# Substitutions in an antibody Fv modelled against the protease Prp

The starting design was an antibody Fv placed against a loop-rich surface of Prp, a ribosomal processing cysteine protease from Eubacteriaceae.

Target: MIQINVWEDEEQKIKKFLVKGHAGYGEEGWDIVCSAVSALTIATLNGLTEYVSIPLDIEIEDGYVYCAITTKMSKLQTIQSQAILQTMKLAFENIVDEYGEYVKMDKMKI

Starting design: VH: QVQLQESGAEVMKPGASVKISCKATGYTFTDYDIEWMKQRPGGGLEYIGEIDPENGKTYYNEKFKGKATFTADTSSNTAYMQLSSLTSEDSAVYYCARDENMAEYWGQGTTLTVSS VL: DIELTQSPATLSVTPGDSVSLSCRASQSIITVLHWYQQKSHEPPRLLIKYASTLESGIPSRFSGSGSGTDFTLSINSVETEDFGMYFCGQWTEDSVTFGGGTKLEIK

Predicted structure:
Amino acid sequence: MIQINVWEDEEQKIKKFLVKGHAGYGEEGWDIVCSAVSALTIATLNGLTEYVSIPLDIEIEDGYVYCAITTKMSKLQTIQSQAILQTMKLAFENIVDEYGEYVKMDKMKI
Amino acid sequence: QVQLQESGAEVMKPGASVKISCKATGYTFTDYDIEWMKQRPGGGLEYIGEIDPENGKTYYNEKFKGKATFTADTSSNTAYMQLSSLTSEDSAVYYCARDENMAEYWGQGTTLTVSS
Amino acid sequence: DIELTQSPATLSVTPGDSVSLSCRASQSIITVLHWYQQKSHEPPRLLIKYASTLESGIPSRFSGSGSGTDFTLSINSVETEDFGMYFCGQWTEDSVTFGGGTKLEIK
């Protein structure tokens, strides 16, 4: 089971997320789900660090990715980072809808 | 090219109030917050706070609450800081700055002298 | 608040010397540390953003390094125009603070 947590502020802006766990062993669907979640996670991190150019509080280990925005951002950086993060969230929601046996997502308030 | 033009130097008596202006050119005024900093003789910089010109939302460093008041006029692309109940401790150079995440662009500074 | 401690308070050097200035944060700020130069009667000028990224128009003899709590500004072969004050500053979500400064002066 892959667990995804997304933390949102009062304006529903995403401030941090956590992706942990594994989808399952030896199953054909496992490779697809793990690959999809991993690709979205990496693309999001790269978009934030390389395109928006903001430092992130990141922890990455096997089966565990944590990301938080703790830096003060300009208005432009806020718009850009939320476009990337909201795209990631929408994609994760689609994966959960199709592969709910392997992936779960919870939305949390900060 | 981004420019922040501050109002001229002020000499004030204790107990008075003063209003410093910061006129922005070279960018869309409502796209960025305006920050304010204080620098006393001897060089130390202090963050006073900021204003979002789009909606008028303000943040004040706790040290300056009740001392400083920010406003912005989107028709003139000008931010203002009012300092009230002036004392000699308010004598400093005051800067406005843009890029609320790093202060990339600075006004030229406004020198305030408060003396009896 | 996050305290930034700069050292040394003063550096006396001859043009052509290479120098390093230190800034230490009281807690981790990742790389959210910016460096400014201030000459007499001028506003601060951004030199380096996010610990190591050189601002456009700043000479390549300036460089920055560090992460977490310990940060360094380096000037390779100081030029006469480089004398003045140097400040570090940080913009975390809940705190904006500056170091006390390092004065770079001619020996």

Residues are numbered sequentially along each chain, not by an antibody convention. The heavy chain met the target from Lys72 to Gln77, forming salt bridges to Lys72 and Lys75. The light chain covered target Pro55, Asp57 and Thr70 to Lys72, and reached Lys15. All structures and outcomes here came from computation, not from experiment. Each mutant was made from, and compared with, the best design so far, called the reference.

## 1. Heavy-chain Asp31 and Tyr32

Heavy-chain Asp31 was changed to Asn and Tyr32 to Ser. Both CDR-H1 residues only grazed target Lys75. Predicted binding was essentially unchanged, and the reference stood. The new residues stayed peripheral, suggesting that neither the charge nor the ring had contributed much.

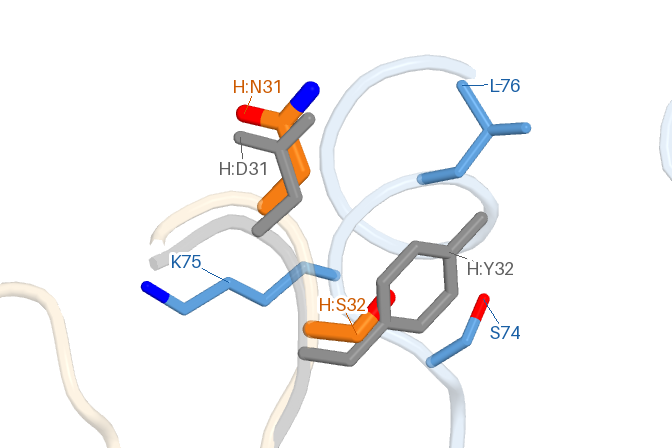
Heavy-chain Asp31 to Asn and Tyr32 to Ser by target Ser74, Lys75 and Leu76, with old side chains gray, new ones orange and target residues blue. In every panel, a dashed line is a polar contact in that particular model; the text goes by what most predictions agree on, which may be fewer bonds.

## 2. Heavy-chain Asp52

Heavy-chain Asp52, in CDR-H2, formed a salt bridge with target Lys75 and was replaced by Met. The modelled interface deteriorated sharply, and the mutant was discarded. It could not be placed reliably on the target, probably because uncharged methionine cannot pair with the lysine's ammonium group.

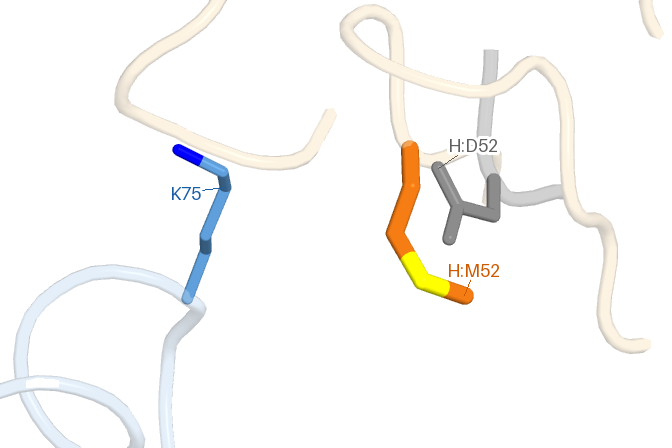
Heavy-chain Asp52 to Met, with target Lys75.

## 3. Light-chain Ile30

Light-chain Ile30, a CDR-L1 residue resting against target Asp57, became Thr. By the model, this mutant was far less likely to bind, and it was dropped. No dependable binding arrangement emerged. Threonine is also β-branched but smaller and more polar, so isoleucine's nonpolar bulk may have mattered.

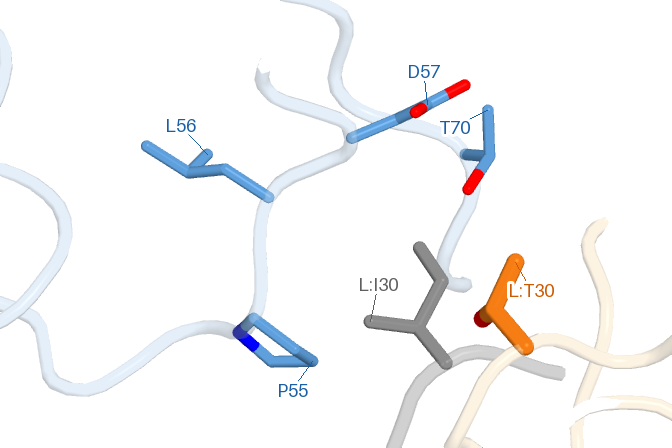
Light-chain Ile30 to Thr, with target Pro55, Leu56, Asp57 and Thr70.

## 4. Heavy-chain Glu100

In CDR-H3, heavy-chain Glu100 lay against target Ser74 and hydrogen-bonded to the Lys75 backbone. Changing it to Ile was predicted to destabilize the complex, so Glu stayed. Isoleucine still touched Ser74, but its hydrocarbon side chain cannot hydrogen-bond. A new bond from heavy-chain Asn101 to the target Lys72 backbone apparently did not compensate.

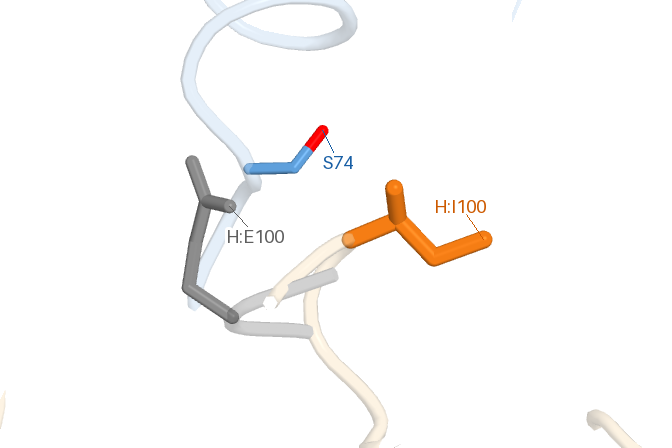
Heavy-chain Glu100 to Ile by target Ser74, with the old binder superimposed on the new pose.

## 5. Light-chain Tyr50

Light-chain Tyr50, which lay on target Pro55 from CDR-L2, was changed to Val. Predicted binding was greatly reduced, and the reference was kept. The model found no convincing placement for the mutant. Aromatic rings stack well on proline, and valine probably lacked the reach to cover it.

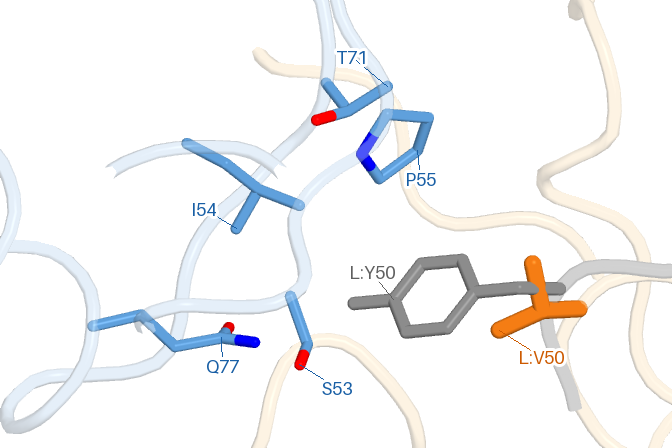
Light-chain Tyr50 to Val, with target Ser53, Pro55, Thr71 and Gln77.

## 6. Heavy-chain Asp33 and light-chain Val32

This mutant combined heavy-chain Asp33 to Tyr with light-chain Val32 to Asn. The aspartate had scarcely reached target Lys75, while the valine touched Pro55 and Thr71. The modelled interface improved, and the mutant became the reference.

Tyr33 now lay against target Ser74 and Lys75, while Asn32 left Pro55 and added a hydrogen bond to Thr71. A ring can cover a lysine's hydrocarbon stem, and an amide suits a polar threonine, so either substitution or both could have been responsible.

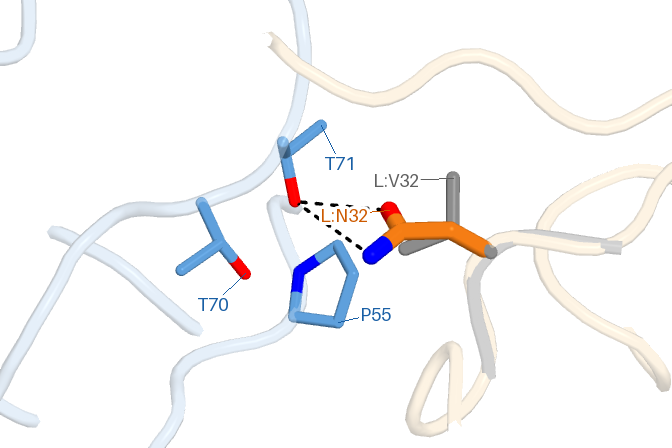
Light-chain Val32 to Asn, with target Pro55, Thr70 and Thr71.

## 7. Light-chain Trp91

Light-chain Trp91, in CDR-L3, touched target Lys72 and shared a main-chain hydrogen bond with it. Changing it to Ala left predicted binding about the same, and Trp was retained. Alanine preserved both interactions, suggesting that the backbone mattered more than the indole ring.

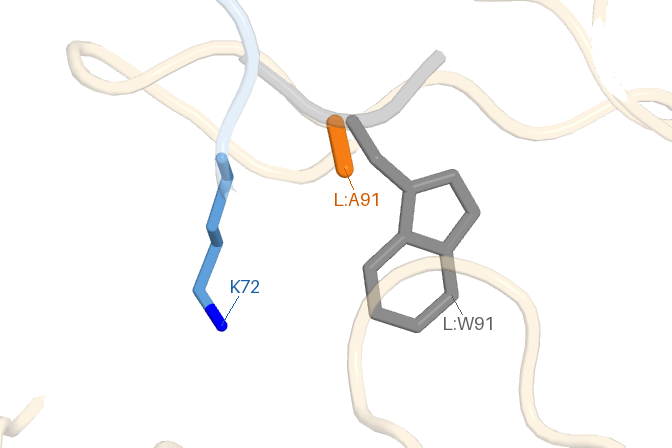
Light-chain Trp91 to Ala, with target Lys72.

## 8. Heavy-chain Glu50

Heavy-chain Glu50, the CDR-H2 salt-bridge partner of target Lys72, was changed to Asn. The substitution was predicted to stabilize the complex and was carried forward. Asn50 hardly reached the lysine, so the contacts did not explain the gain. Possibly the salt bridge had not repaid the cost of removing water from the carboxylate.

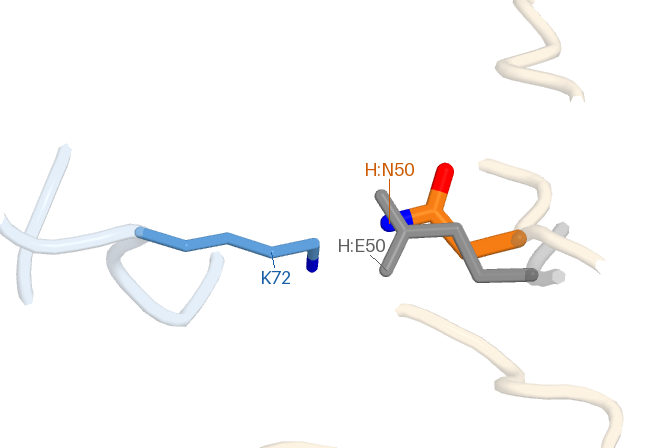
Heavy-chain Glu50 to Asn, with target Lys72.

## 9. Light-chain Thr31

Light-chain Thr31, in CDR-L1, only brushed target Pro55 and was replaced by Lys. Predicted binding was improved, making this mutant the reference. Lys31 was just as marginal, and no direct contact accounted for the result. Longer-range attraction to target Asp57 was conceivable but not shown.

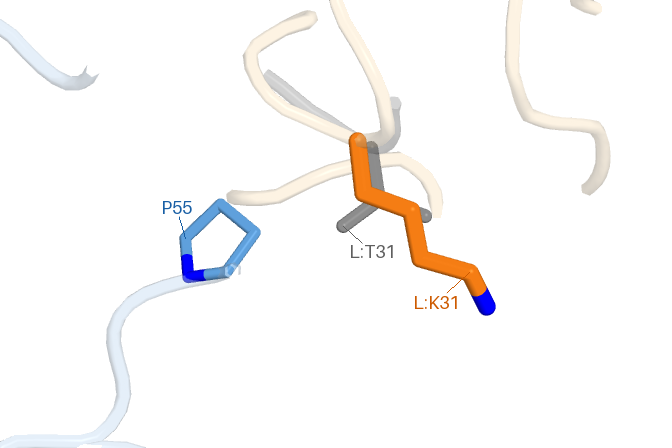
Light-chain Thr31 to Lys, with target Pro55.

## 10. Heavy-chain Asn50 and light-chain Tyr50

Heavy-chain Asn50, at the fringe of target Lys72, was returned to Glu, and light-chain Tyr50 was changed to Phe. The tyrosine lay on target Pro55 and by now also hydrogen-bonded to Gln77. Together the substitutions were expected to hurt, and neither was kept.

Glu50 regained its salt bridge, but heavy-chain Tyr47 lost contact with target Lys72. Phe50 still covered Pro55 but lacked a hydroxyl for Gln77, which bonded to heavy-chain Asn101 instead. Either substitution could have caused the decline.

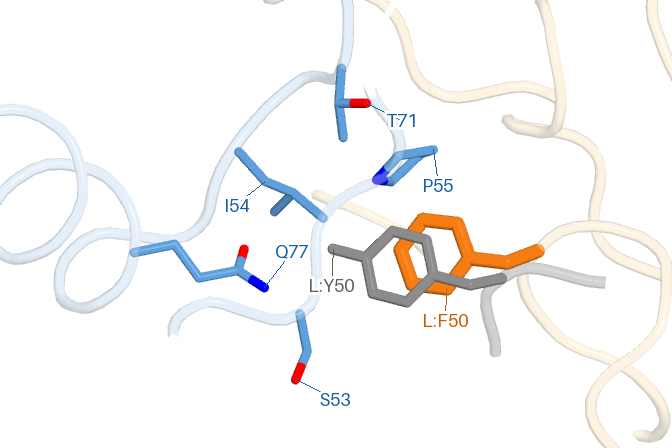
Light-chain Tyr50 to Phe, with target Ser53, Pro55, Thr71 and Gln77.

## 11. Light-chain Ile30 and Trp91

Light-chain Ile30, then touching target Pro55 and Asp57, became Asn, while Trp91, against Lys72, became Ala. The model judged the mutant less likely to bind, and it was set aside.

Ala91 kept its contacts, and Asn30 traded packing for hydrogen bonds to target Asp57 and the Leu56 backbone. Because Ala91 had been tolerated earlier, Asn30 was the likelier cause. As with threonine, polarity seemed a poor replacement for nonpolar bulk.

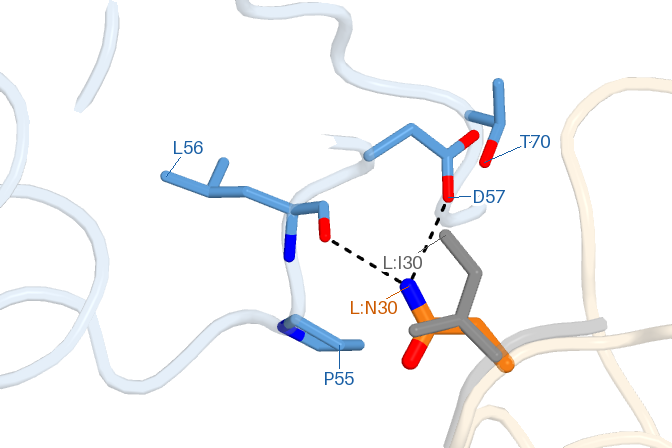
Light-chain Ile30 to Asn, with target Pro55, Leu56, Asp57 and Thr70.

## 12. Heavy-chain Tyr32 and light-chain Tyr50

Heavy-chain Tyr32, skirting target Lys75, was changed to Ser, and light-chain Tyr50, the partner of Pro55 and Gln77, to Asn. The modelled interface deteriorated, so the reference stood.

Light-chain Asn50 still touched Pro55 but bonded to the target Ser53 backbone instead of Gln77. Heavy-chain Asp99 gained a salt bridge to target Lys72, while heavy-chain Tyr47 lost Lys72 and light-chain Glu93 stopped packing against Thr70. Ser32 remained peripheral and had been tolerated in mutant 1, which pointed toward the loss of light-chain Tyr50.

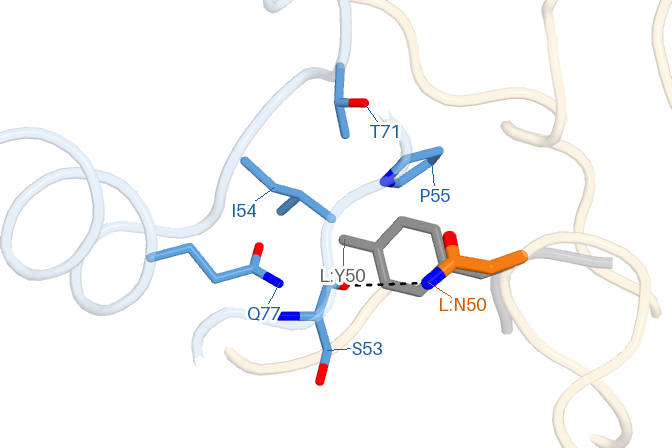
Light-chain Tyr50 to Asn, with target Ser53, Pro55, Thr71 and Gln77.

## 13. Light-chain Tyr50 and Glu93

Light-chain Tyr50 to Phe, at target Pro55 and Gln77, was paired with light-chain Glu93 to Asp. The CDR-L3 glutamate formed a salt bridge with target Lys15 and held Thr70 by packing and a main-chain hydrogen bond. Predicted binding was reduced, and the pair was rejected.

Phe50 touched Pro55 and Thr71 but lost the Gln77 bond. The shorter Asp93 kept Thr70 but lost Lys15. This mutant alone could not show which loss mattered.

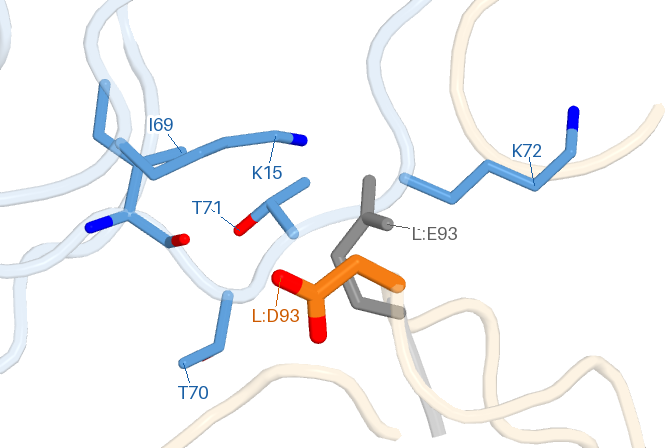
Light-chain Glu93 to Asp, with target Lys15, Thr70 and Lys72.

## 14. Heavy-chain Asn50 and light-chain Glu93

Heavy-chain Asn50, barely within reach of target Lys72, became Glu, and light-chain Glu93, the partner of Lys15 and Thr70, became Asp. The combination was predicted to destabilize the complex and was not adopted.

Both acids formed salt bridges, Glu50 with Lys72 and Asp93 with Lys15. However, packing was lost between heavy-chain Tyr47 and target Lys72, heavy-chain Tyr33 and Ser74, and light-chain Asp93 and Thr70. These losses may have outweighed the new contacts of heavy-chain Asn101 with target Met73 and Gln77.

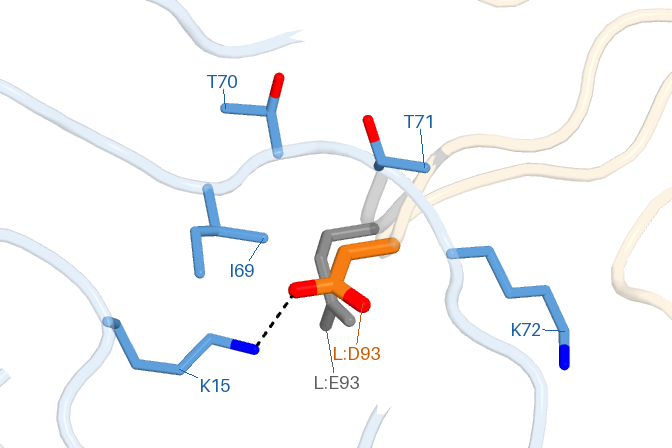
Light-chain Glu93 to Asp, shown with target Lys15, Thr70 and Lys72.

## 15. Light-chain Glu93

Light-chain Glu93, touching target Lys15 and Thr70, was changed to Asp on its own. Predicted binding was effectively unchanged, and Glu was retained. Asp93 kept the Thr70 contacts without the salt bridge, which therefore seemed dispensable. This implicated light-chain Phe50 in mutant 13 and heavy-chain Glu50 in mutant 14, although combined effects remained possible.

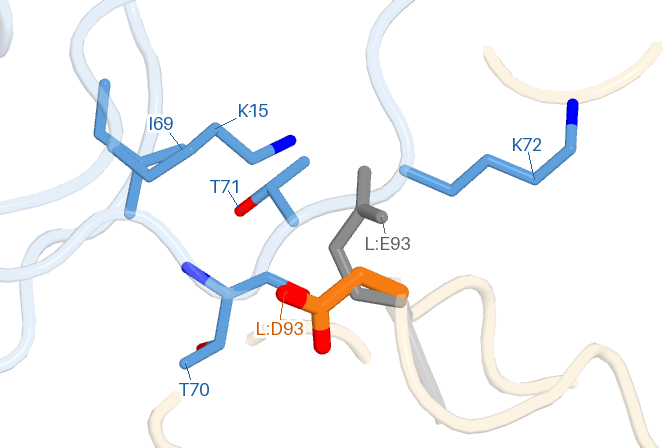
Light-chain Glu93 to Asp as a single substitution, with target Lys15, Thr70 and Lys72.

## What the target wants from a binder

The best design was mutant 9, carrying heavy-chain Asp33 to Tyr and Glu50 to Asn, and light-chain Thr31 to Lys and Val32 to Asn. Its interface was modelled with confidence, and it was predicted to be far more likely to bind than the starting design.

Final design: VH: QVQLQESGAEVMKPGASVKISCKATGYTFTDYYIEWMKQRPGGGLEYIGNIDPENGKTYYNEKFKGKATFTADTSSNTAYMQLSSLTSEDSAVYYCARDENMAEYWGQGTTLTVSS VL: DIELTQSPATLSVTPGDSVSLSCRASQSIIKNLHWYQQKSHEPPRLLIKYASTLESGIPSRFSGSGSGTDFTLSINSVETEDFGMYFCGQWTEDSVTFGGGTKLEIK

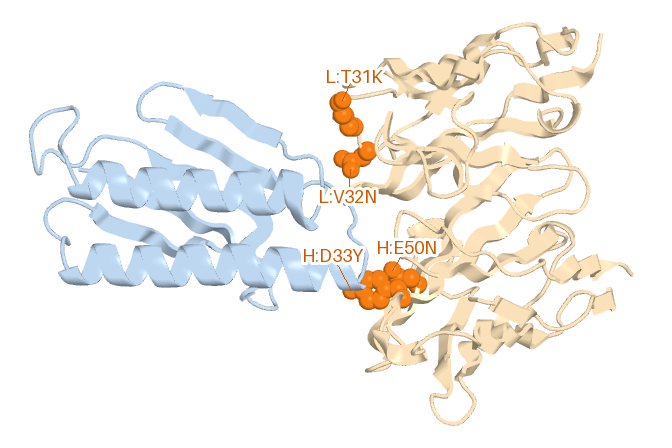
The final complex, with the target pale blue, the binder pale orange and side chains that differ from the start as orange spheres.

Around target Lys75, the predictions favored an acid at heavy-chain position 52, accompanied by the untested Glu54. They also favored heavy-chain Tyr33 over Ser74 and Lys75 together with light-chain Asn32 at Thr71. Around target Pro55 and Asp57, they favored nonpolar Ile30 and aromatic Tyr50 on the light chain, with the tyrosine's hydroxyl available to Gln77. Light-chain Lys31 was preferred for unclear reasons.

Target Thr70 and Lys72 were held by the backbone at light-chain positions 93 and 91, where smaller side chains were tolerated singly. Lys72 was better served by packing from heavy-chain Tyr47 and light-chain Val96, with neutral Asn at heavy-chain position 50, than by a salt bridge from that position.

The predictions argued against Glu at heavy-chain position 50, nonpolar replacements for heavy-chain Asp52 or Glu100, small polar replacements for light-chain Ile30, and removing the ring or hydroxyl of light-chain Tyr50.